Designing a minibinder against a Hyphomicrobiales flavin reductase family protein

The target is a flavin reductase family protein from Hyphomicrobiales, possibly a single domain of it.

Target sequence: MPAASPALSSVPVAFDDAPLRAAMAEMPSAVTVITGWNTDGSPAGSTLSAVSSLSLDPPLMLACFHRDSRTLGALGVGRGFLIHVLAAGQDDLAAVFAGKGDKFAQVAWEKGLLGMPQLPGCQTVIACEVAAHLPGGDHVIVTGAVRDISHDAVRGVMLYHRRAFHALPQPREA

The site spans a helical stretch, with acidic D91 and D92 beside nonpolar A95, V96 and A98, a loop carrying K100, and strands bearing S46, H66, H139, Y160 and F165.

The starting binder, 72 residues long, meets it with two helices and a long loop: MSLVQILIKLIRELSEEAEKASPEEARRIQRIKNILVYLLIMERNREAGDEDPFGDDFQNFMKFKGFDPMGN

Co-folded model of the target and the binder:
Amino acid sequence: MPAASPALSSVPVAFDDAPLRAAMAEMPSAVTVITGWNTDGSPAGSTLSAVSSLSLDPPLMLACFHRDSRTLGALGVGRGFLIHVLAAGQDDLAAVFAGKGDKFAQVAWEKGLLGMPQLPGCQTVIACEVAAHLPGGDHVIVTGAVRDISHDAVRGVMLYHRRAFHALPQPREA
Amino acid sequence: MSLVQILIKLIRELSEEAEKASPEEARRIQRIKNILVYLLIMERNREAGDEDPFGDDFQNFMKFKGFDPMGN
């Protein structure tokens, strides 16, 4: 904890985002990698935790990308993409797709659902078609119409909590 | 072999070991993996430098939520 700042020394001009970041660190999240094709035909992908179900009728997912995201550039309306829910033990995939550089040179992948770049061994893969881009402040909310699902229910999942990765054990292990 | 490739290999090997381990041992391995993940991200960012003009979503996300496996 930082040393307390005296309340009378300054008043912030703008919103202090530190309490919000601290609170959000306490919310556990799944760890996902979203993939798609760039317009030049090269594969794109990023690790993301701001992913949620949105609707059952019609079936929609949402994902939030920073405005500067390279992967967002691959996600024009009508284009396909995959949401990979990472399985326990896929820390290397999470790390590679969280960094910069030539991500797809570092990992195994193949064309999979909807012909999209697919990563092997994930707990769940949700194949989507981009339905809309909605404003979300410094982020863009991408909605995806669900087209296909591949799910391996016996695998555990990765969690992101308190600024670190964790593994949730396989269900029904005992 | 580059440092990035070494770190990826070590993380994979630890994941294989954790799959065989007791729950307590697997949690210990997870803490080690988190340190290696942090190092991998730092090295990838160093290698990319100014040659990658676009930000990464998780890199921007880490500014929002942070990644601090050492508990700072």

Every structure and effect on binding here comes from computation, not experiment. Each round edits the baseline, the best design so far.

Round 1. N60->S, in the binder's loop, makes no real difference to the prediction. The asparagine rests against target H66, which the shorter serine only grazes. Binder I41 gains contact with target A95, and binder N45 with target K100, without net benefit.

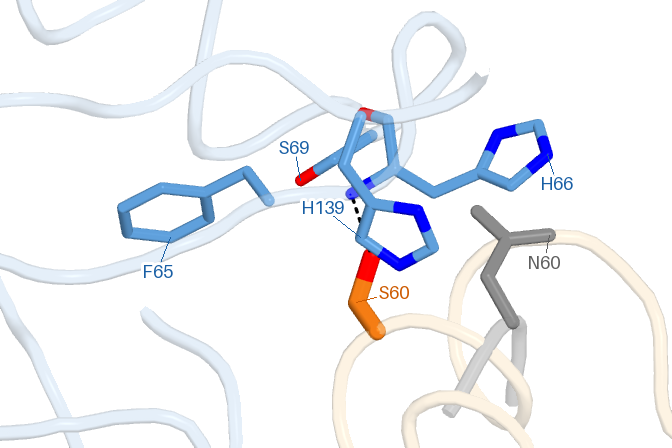
N60->S near target H66 and H139, with the old binder overlaid on the new pose; in close-ups the old side chain is gray, the new one orange and target residues blue. These views use one predicted model apiece and draw its polar contacts as dashes; the description keeps to bonds found in a majority of the models.

Round 2. I8->Y and I11->Y in helix 1, with D56->V in the loop, are computed to be strongly unfavorable. The isoleucines lie against target V96, Q106, D91 and D92, while the aspartate skirts target K100 and K103. The variant has no reliable placement, so crowding by the rings and the loss of a complementary charge are only candidate causes.

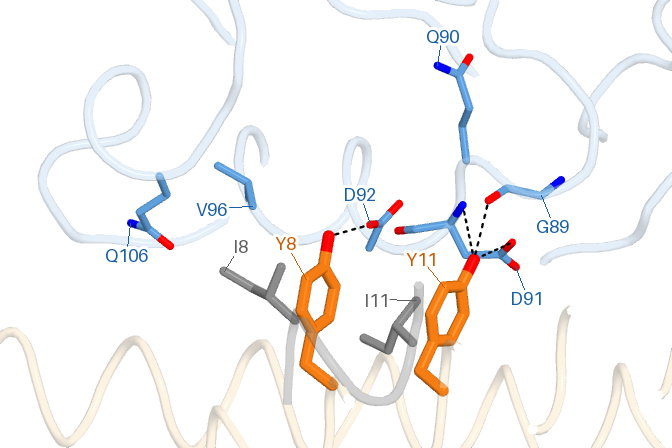
I8->Y and I11->Y with target D91, D92, V96 and Q106.

Round 3. Together, I11->R, K65->M and G66->W come out far behind in the prediction. Besides I11 on the target's acidic pair, they alter a loop segment where K65 hydrogen-bonds to target S29 and R163, and the G66 backbone to target Y160. Tryptophan may not fit where glycine does, but the binding mode becomes too uncertain to tell.

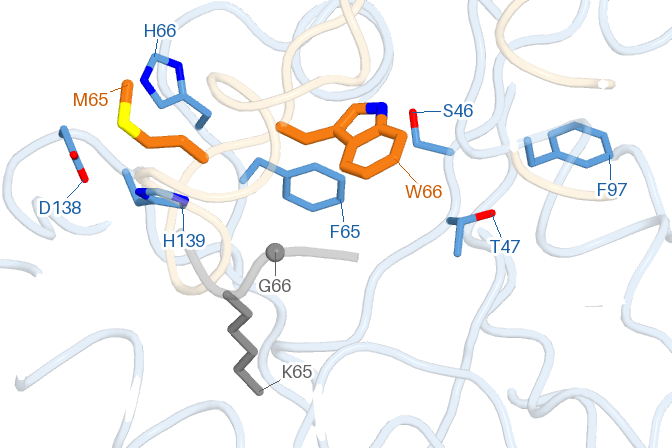
K65->M and G66->W, with the variant laid onto the earlier pose, near target T47, F65 and H139.

Round 4. P69->W is computed to be unfavorable. This loop proline only brushes target R163 and A164, and tryptophan finds no lasting partner. Binder K65 loses its backbone hydrogen bond to target R163, and binder F64 leaves target L20 and M24, suggesting that proline's rigidity helps shape the loop.

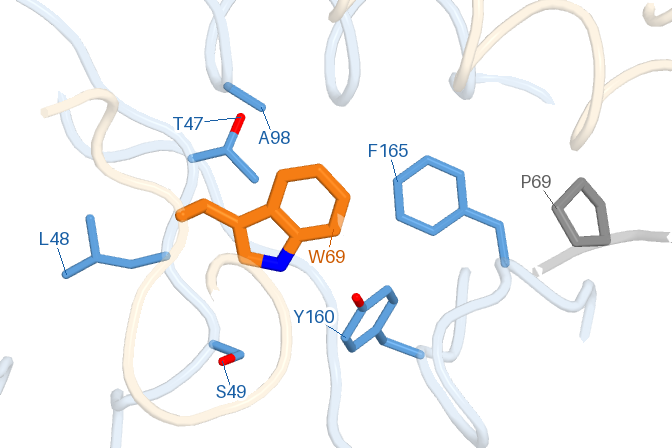
P69->W, old binder overlaid on the new pose, with target T47, Y160 and F165.

Round 5. With N34->M and V37->Y in helix 2 and N60->T in the loop, the design falls far behind in the prediction. N34 hydrogen-bonds to the backbone of target F165, V37 sits against target A95 and F165, and N60 touches target H66. Methionine cannot donate that bond and tyrosine needs more room, but with no dependable model of the complex, the cause stays open.

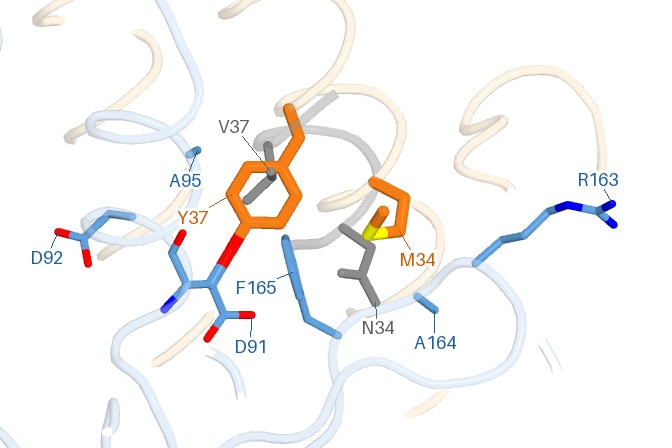
N34->M and V37->Y with target D91, A95 and F165.

Round 6. K63->H leaves predicted binding about level. The loop lysine hardly reaches target R21, whereas histidine meets target A50 and hydrogen-bonds to target H139. Lost loop contacts with target S46, S49 and H66 may cancel the gains.

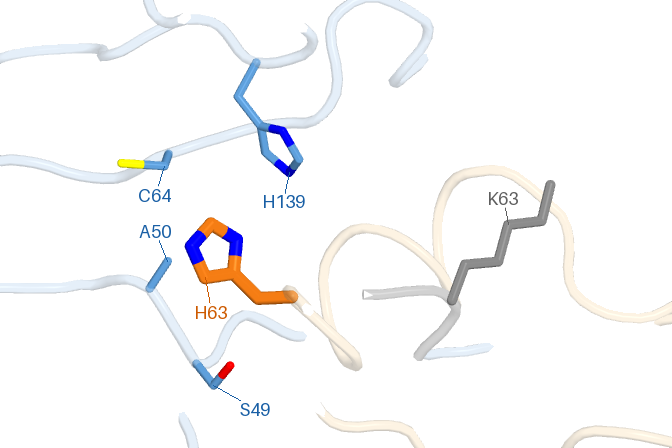
K63->H, old binder overlaid on the new pose, with target A50 and H139.

Round 7. F67->R comes out behind in the prediction. The loop phenylalanine covers target R163, A164 and F165, while arginine keeps only R163, a residue of like charge. Binder K65, G66 and D68 also lose backbone hydrogen bonds to target R163 and Y160, so the ring probably anchors this stretch.

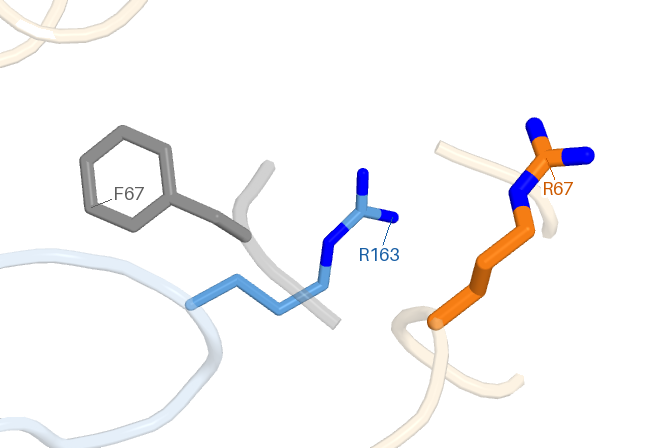
F67->R, old binder overlaid on the new pose, beside target R163.

Round 8. F54->M is computed to be neutral. The loop phenylalanine lies at the fringe of target D68 and K100. Flexible methionine settles against that aspartate, but loop contacts with target S46 and S29 lapse. The starting design remains the baseline.

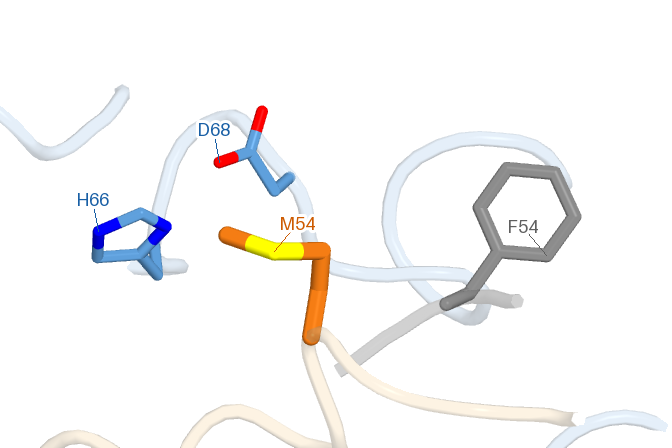
F54->M, old binder overlaid on the new pose, with target H66 and D68.

Round 9. The loop edits F54->Y, N60->S and F64->Y are computed to be favorable, and all three enter the baseline. Y54 remains peripheral. S60 keeps the asparagine's contact with target H66 and adds a hydrogen bond to its backbone, while Y64 retains target M24 and trades L20 for H139. Binder I41 and N45 engage as in round 1. Since serine alone changes little, the gain seems to need one or both tyrosines, perhaps in combination with it.

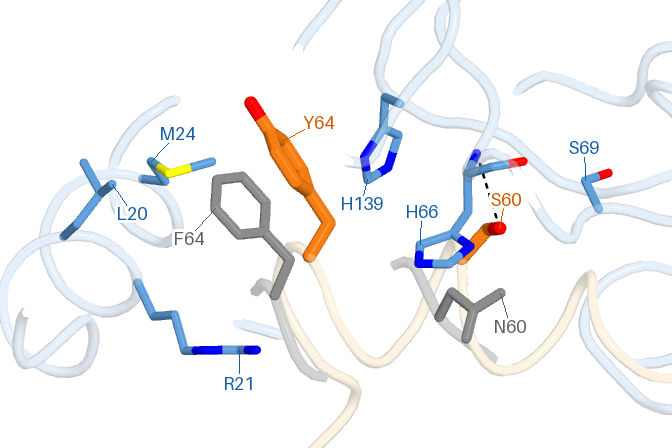
F64->Y and N60->S with target L20, M24, H66 and H139.

Round 10. R44->M, in helix 2, comes out ahead in the prediction and is carried forward. Arginine hydrogen-bonds to the backbone of target K100 and touches G101; methionine instead lies against target V96 and K103. An uncharged chain plausibly suits the valine and avoids putting positive charge near two lysines. Binder V4 and Q5 also engage target Q106, which binder I8 releases.

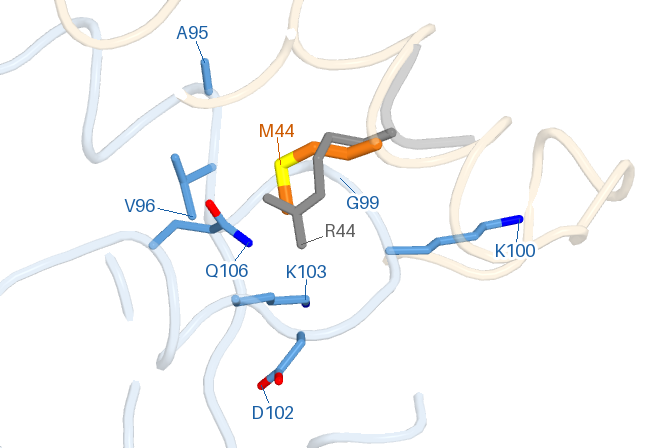
R44->M with target V96, K100, K103 and Q106.

Round 11. S15->R, A48->H and S60->Q are jointly computed to be unfavorable. In helix 1, R15 keeps the serine's hydrogen bond to target G89 and adds a salt bridge to target D92. In helix 2, H48 extends the alanine's contact from target K100 to G101. Q60 stays on target H66 but loses the hydrogen bond that S60 makes to target H139 in this baseline. That loss may outweigh the additions, though the edits cannot be separated.

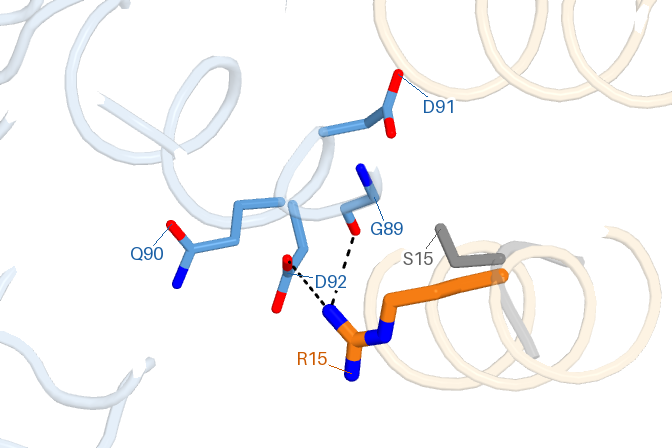
S15->R with target G89, D91 and D92.

Round 12. S15->Y, D50->W and S60->N put the design far behind in the prediction. Y15 touches target A88 and G89 without the serine's hydrogen bond, W50 reaches target K100 where aspartate has no stable partner, and N60 lets go of target H66 and H139. The binder shifts, and its Q30 leaves target D91, F165 and H166. The added bulk may be displacing it.

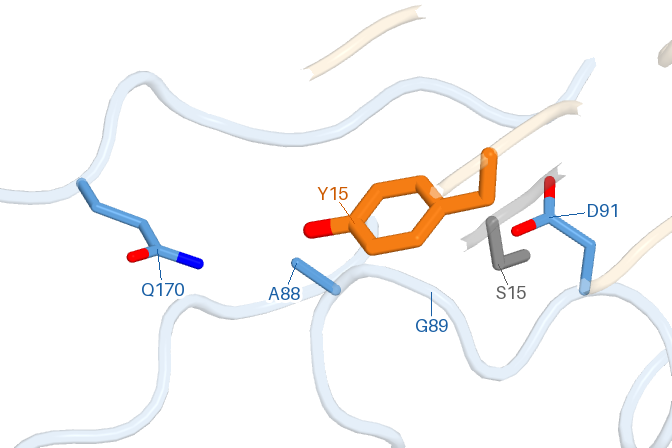
S15->Y with target A88, G89 and D91.

Round 13. V37->E is computed to be strongly unfavorable. Valine fits among target D91, A95 and F165; glutamate loses F165 and brings its negative charge close to D91. Binder Q30 and N34 also stop packing against target F165. Repulsion at a largely nonpolar spot is the likely explanation.

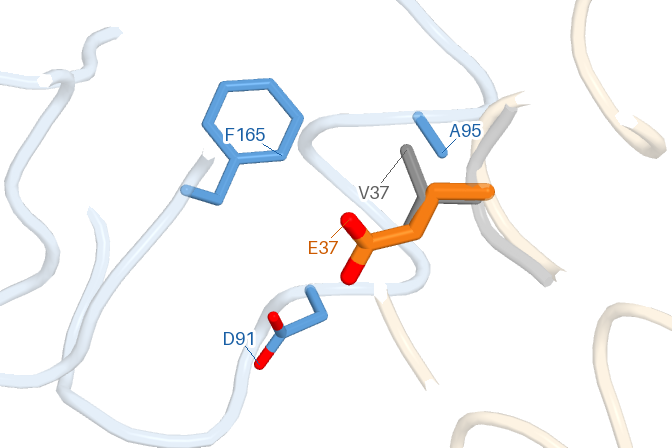
V37->E with target D91, A95 and F165.

Round 14. Three helix 2 edits, V37->I, I41->Y and N45->Y, come out far behind in the prediction. I37 keeps target A95 and F165 but not D91, and Y41 covers target A95 and A98 as isoleucine does. Y45 gives up the asparagine's backbone hydrogen bond and packing at target K100, while binder V4 and Q5 leave target Q106. The tyrosines, as the larger changes, are the likelier cause.

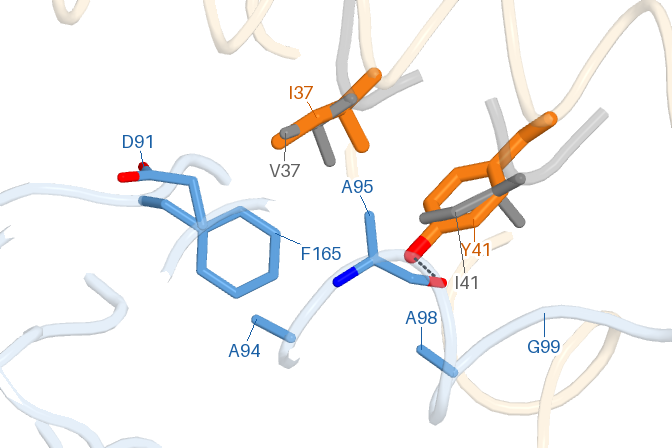
V37->I and I41->Y with target A95, A98 and F165.

Round 15. R12->K, K63->F and D68->P have no clear predicted effect. In helix 1, K12 stays against target D92 without the arginine's salt bridge. In the loop, F63 gains target H139, while proline, lacking an amide hydrogen, loses the aspartate's backbone bond to target R163. Gains and losses may balance.

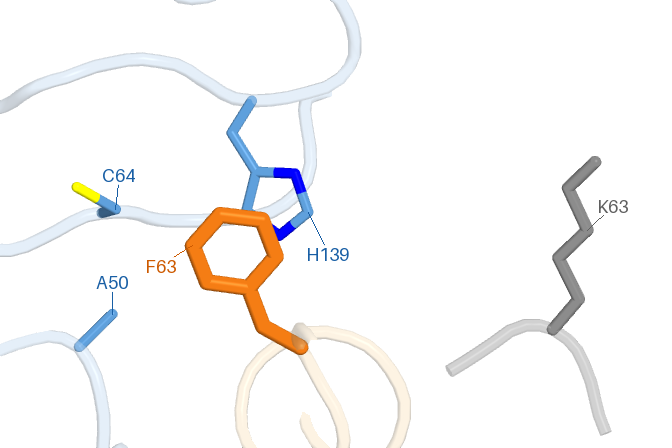
K63->F, old binder overlaid on the new pose, with target A50, C64 and H139.

Round 16. The combination of Q5->Y, I8->N and F58->K is computed to be unfavorable. Y5 drops the glutamine's hydrogen bonds to target Q106, and N8 bonds to the Q106 backbone instead of covering target V96. In the loop, K58 leaves the phenylalanine's place on target A98 for H66, and neighboring binder D57 loses its packing on target S46 and its hydrogen bond to S69. Uncovering nonpolar surface may contribute.

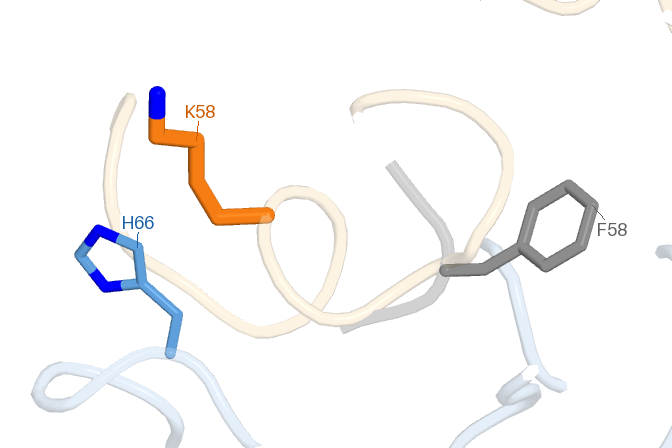
F58->K, old binder overlaid on the new pose, beside target H66.

Round 17. R12->I, V37->I and F58->M come out even with the baseline in the prediction. I12 touches target D92 without a salt bridge, I37 retains all of valine's partners, and M58 keeps target A98 while adding F165. Nonpolar replacements at 37 and 58 appear tolerated, which fits suspicion of the tyrosines in round 14.

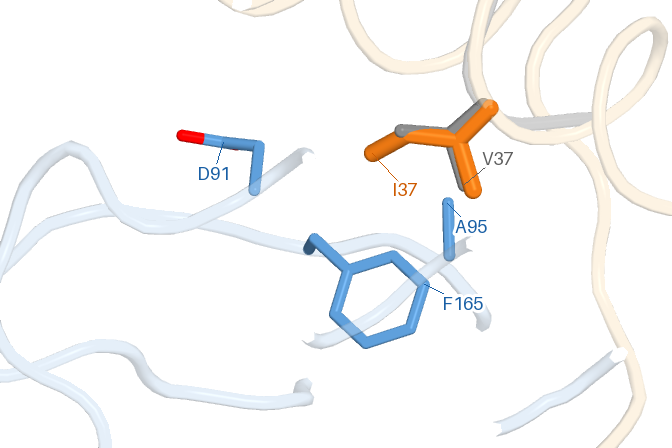
V37->I with target D91, A95 and F165.

Round 18. V4->Y, Q30->L and F58->S are computed to be very unfavorable. Y4 meets target Q106 as valine does, although binder Q5 loses its bonds there. Leucine cannot make the glutamine's hydrogen bonds to target D91 and the F165 backbone, and scarcely reaches F165 or H166. S58 abandons target A98. Either of these last two edits could account for much of the drop.

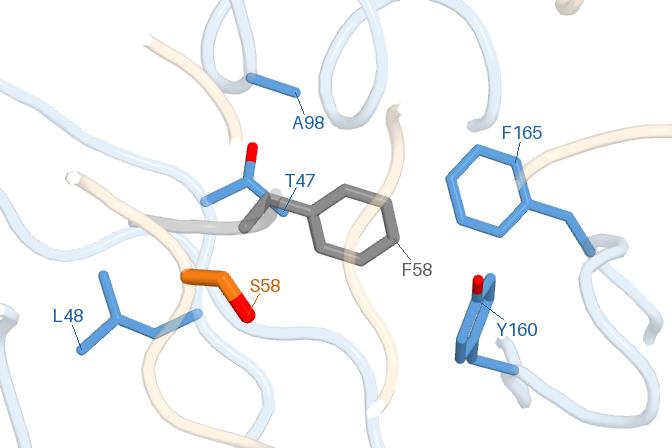
F58->S with target T47, A98 and F165.

The best design is that of round 10, carrying F54->Y, N60->S, F64->Y and R44->M. It comes out far ahead of the start in the prediction, with a confidently modelled interface.

Final sequence: MSLVQILIKLIRELSEEAEKASPEEARRIQRIKNILVYLLIMEMNREAGDEDPYGDDFQSFMKYKGFDPMGN

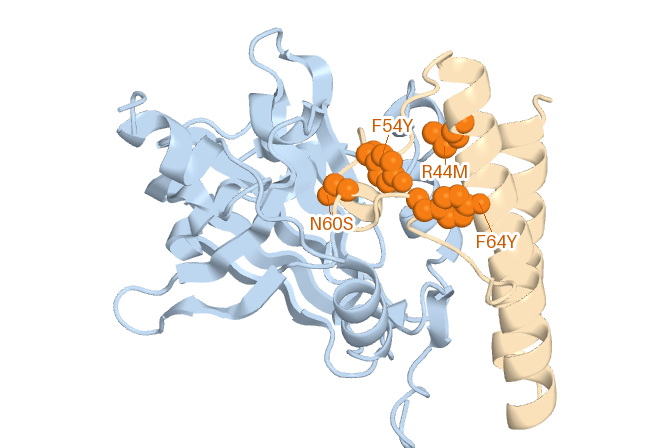
The whole final complex, with the target pale blue, the binder pale orange and side chains that differ from the start as orange spheres.

The predictions favor a nonpolar face on the binder's helix 2: valine or isoleucine at 37 against target A95 and F165, L40 and I41 against A95, and methionine at 44 against V96. Polar binder residues border it, with Q30 and K33 at target D91, N34 at the F165 backbone and N45 at the K100 backbone. Helix 1 supplies Q5 for target Q106, I8 for V96 and S15 for G89; the salt bridge from binder R12 seems dispensable.

In the binder's loop, the predictions favor F67 against target R163 to F165, proline at 69, and phenylalanine or methionine at 58 against target A98. The best model also has binder D57 bonded to target S46 and S69, and S60 bonded to target H139, an edit that helps only alongside Y54 and Y64. Single edits argue against an acid at binder position 37, arginine at 67 and tryptophan at 69. Combined edits suggest, less firmly, avoiding new aromatic bulk on the helices' contact faces and polar side chains at 58.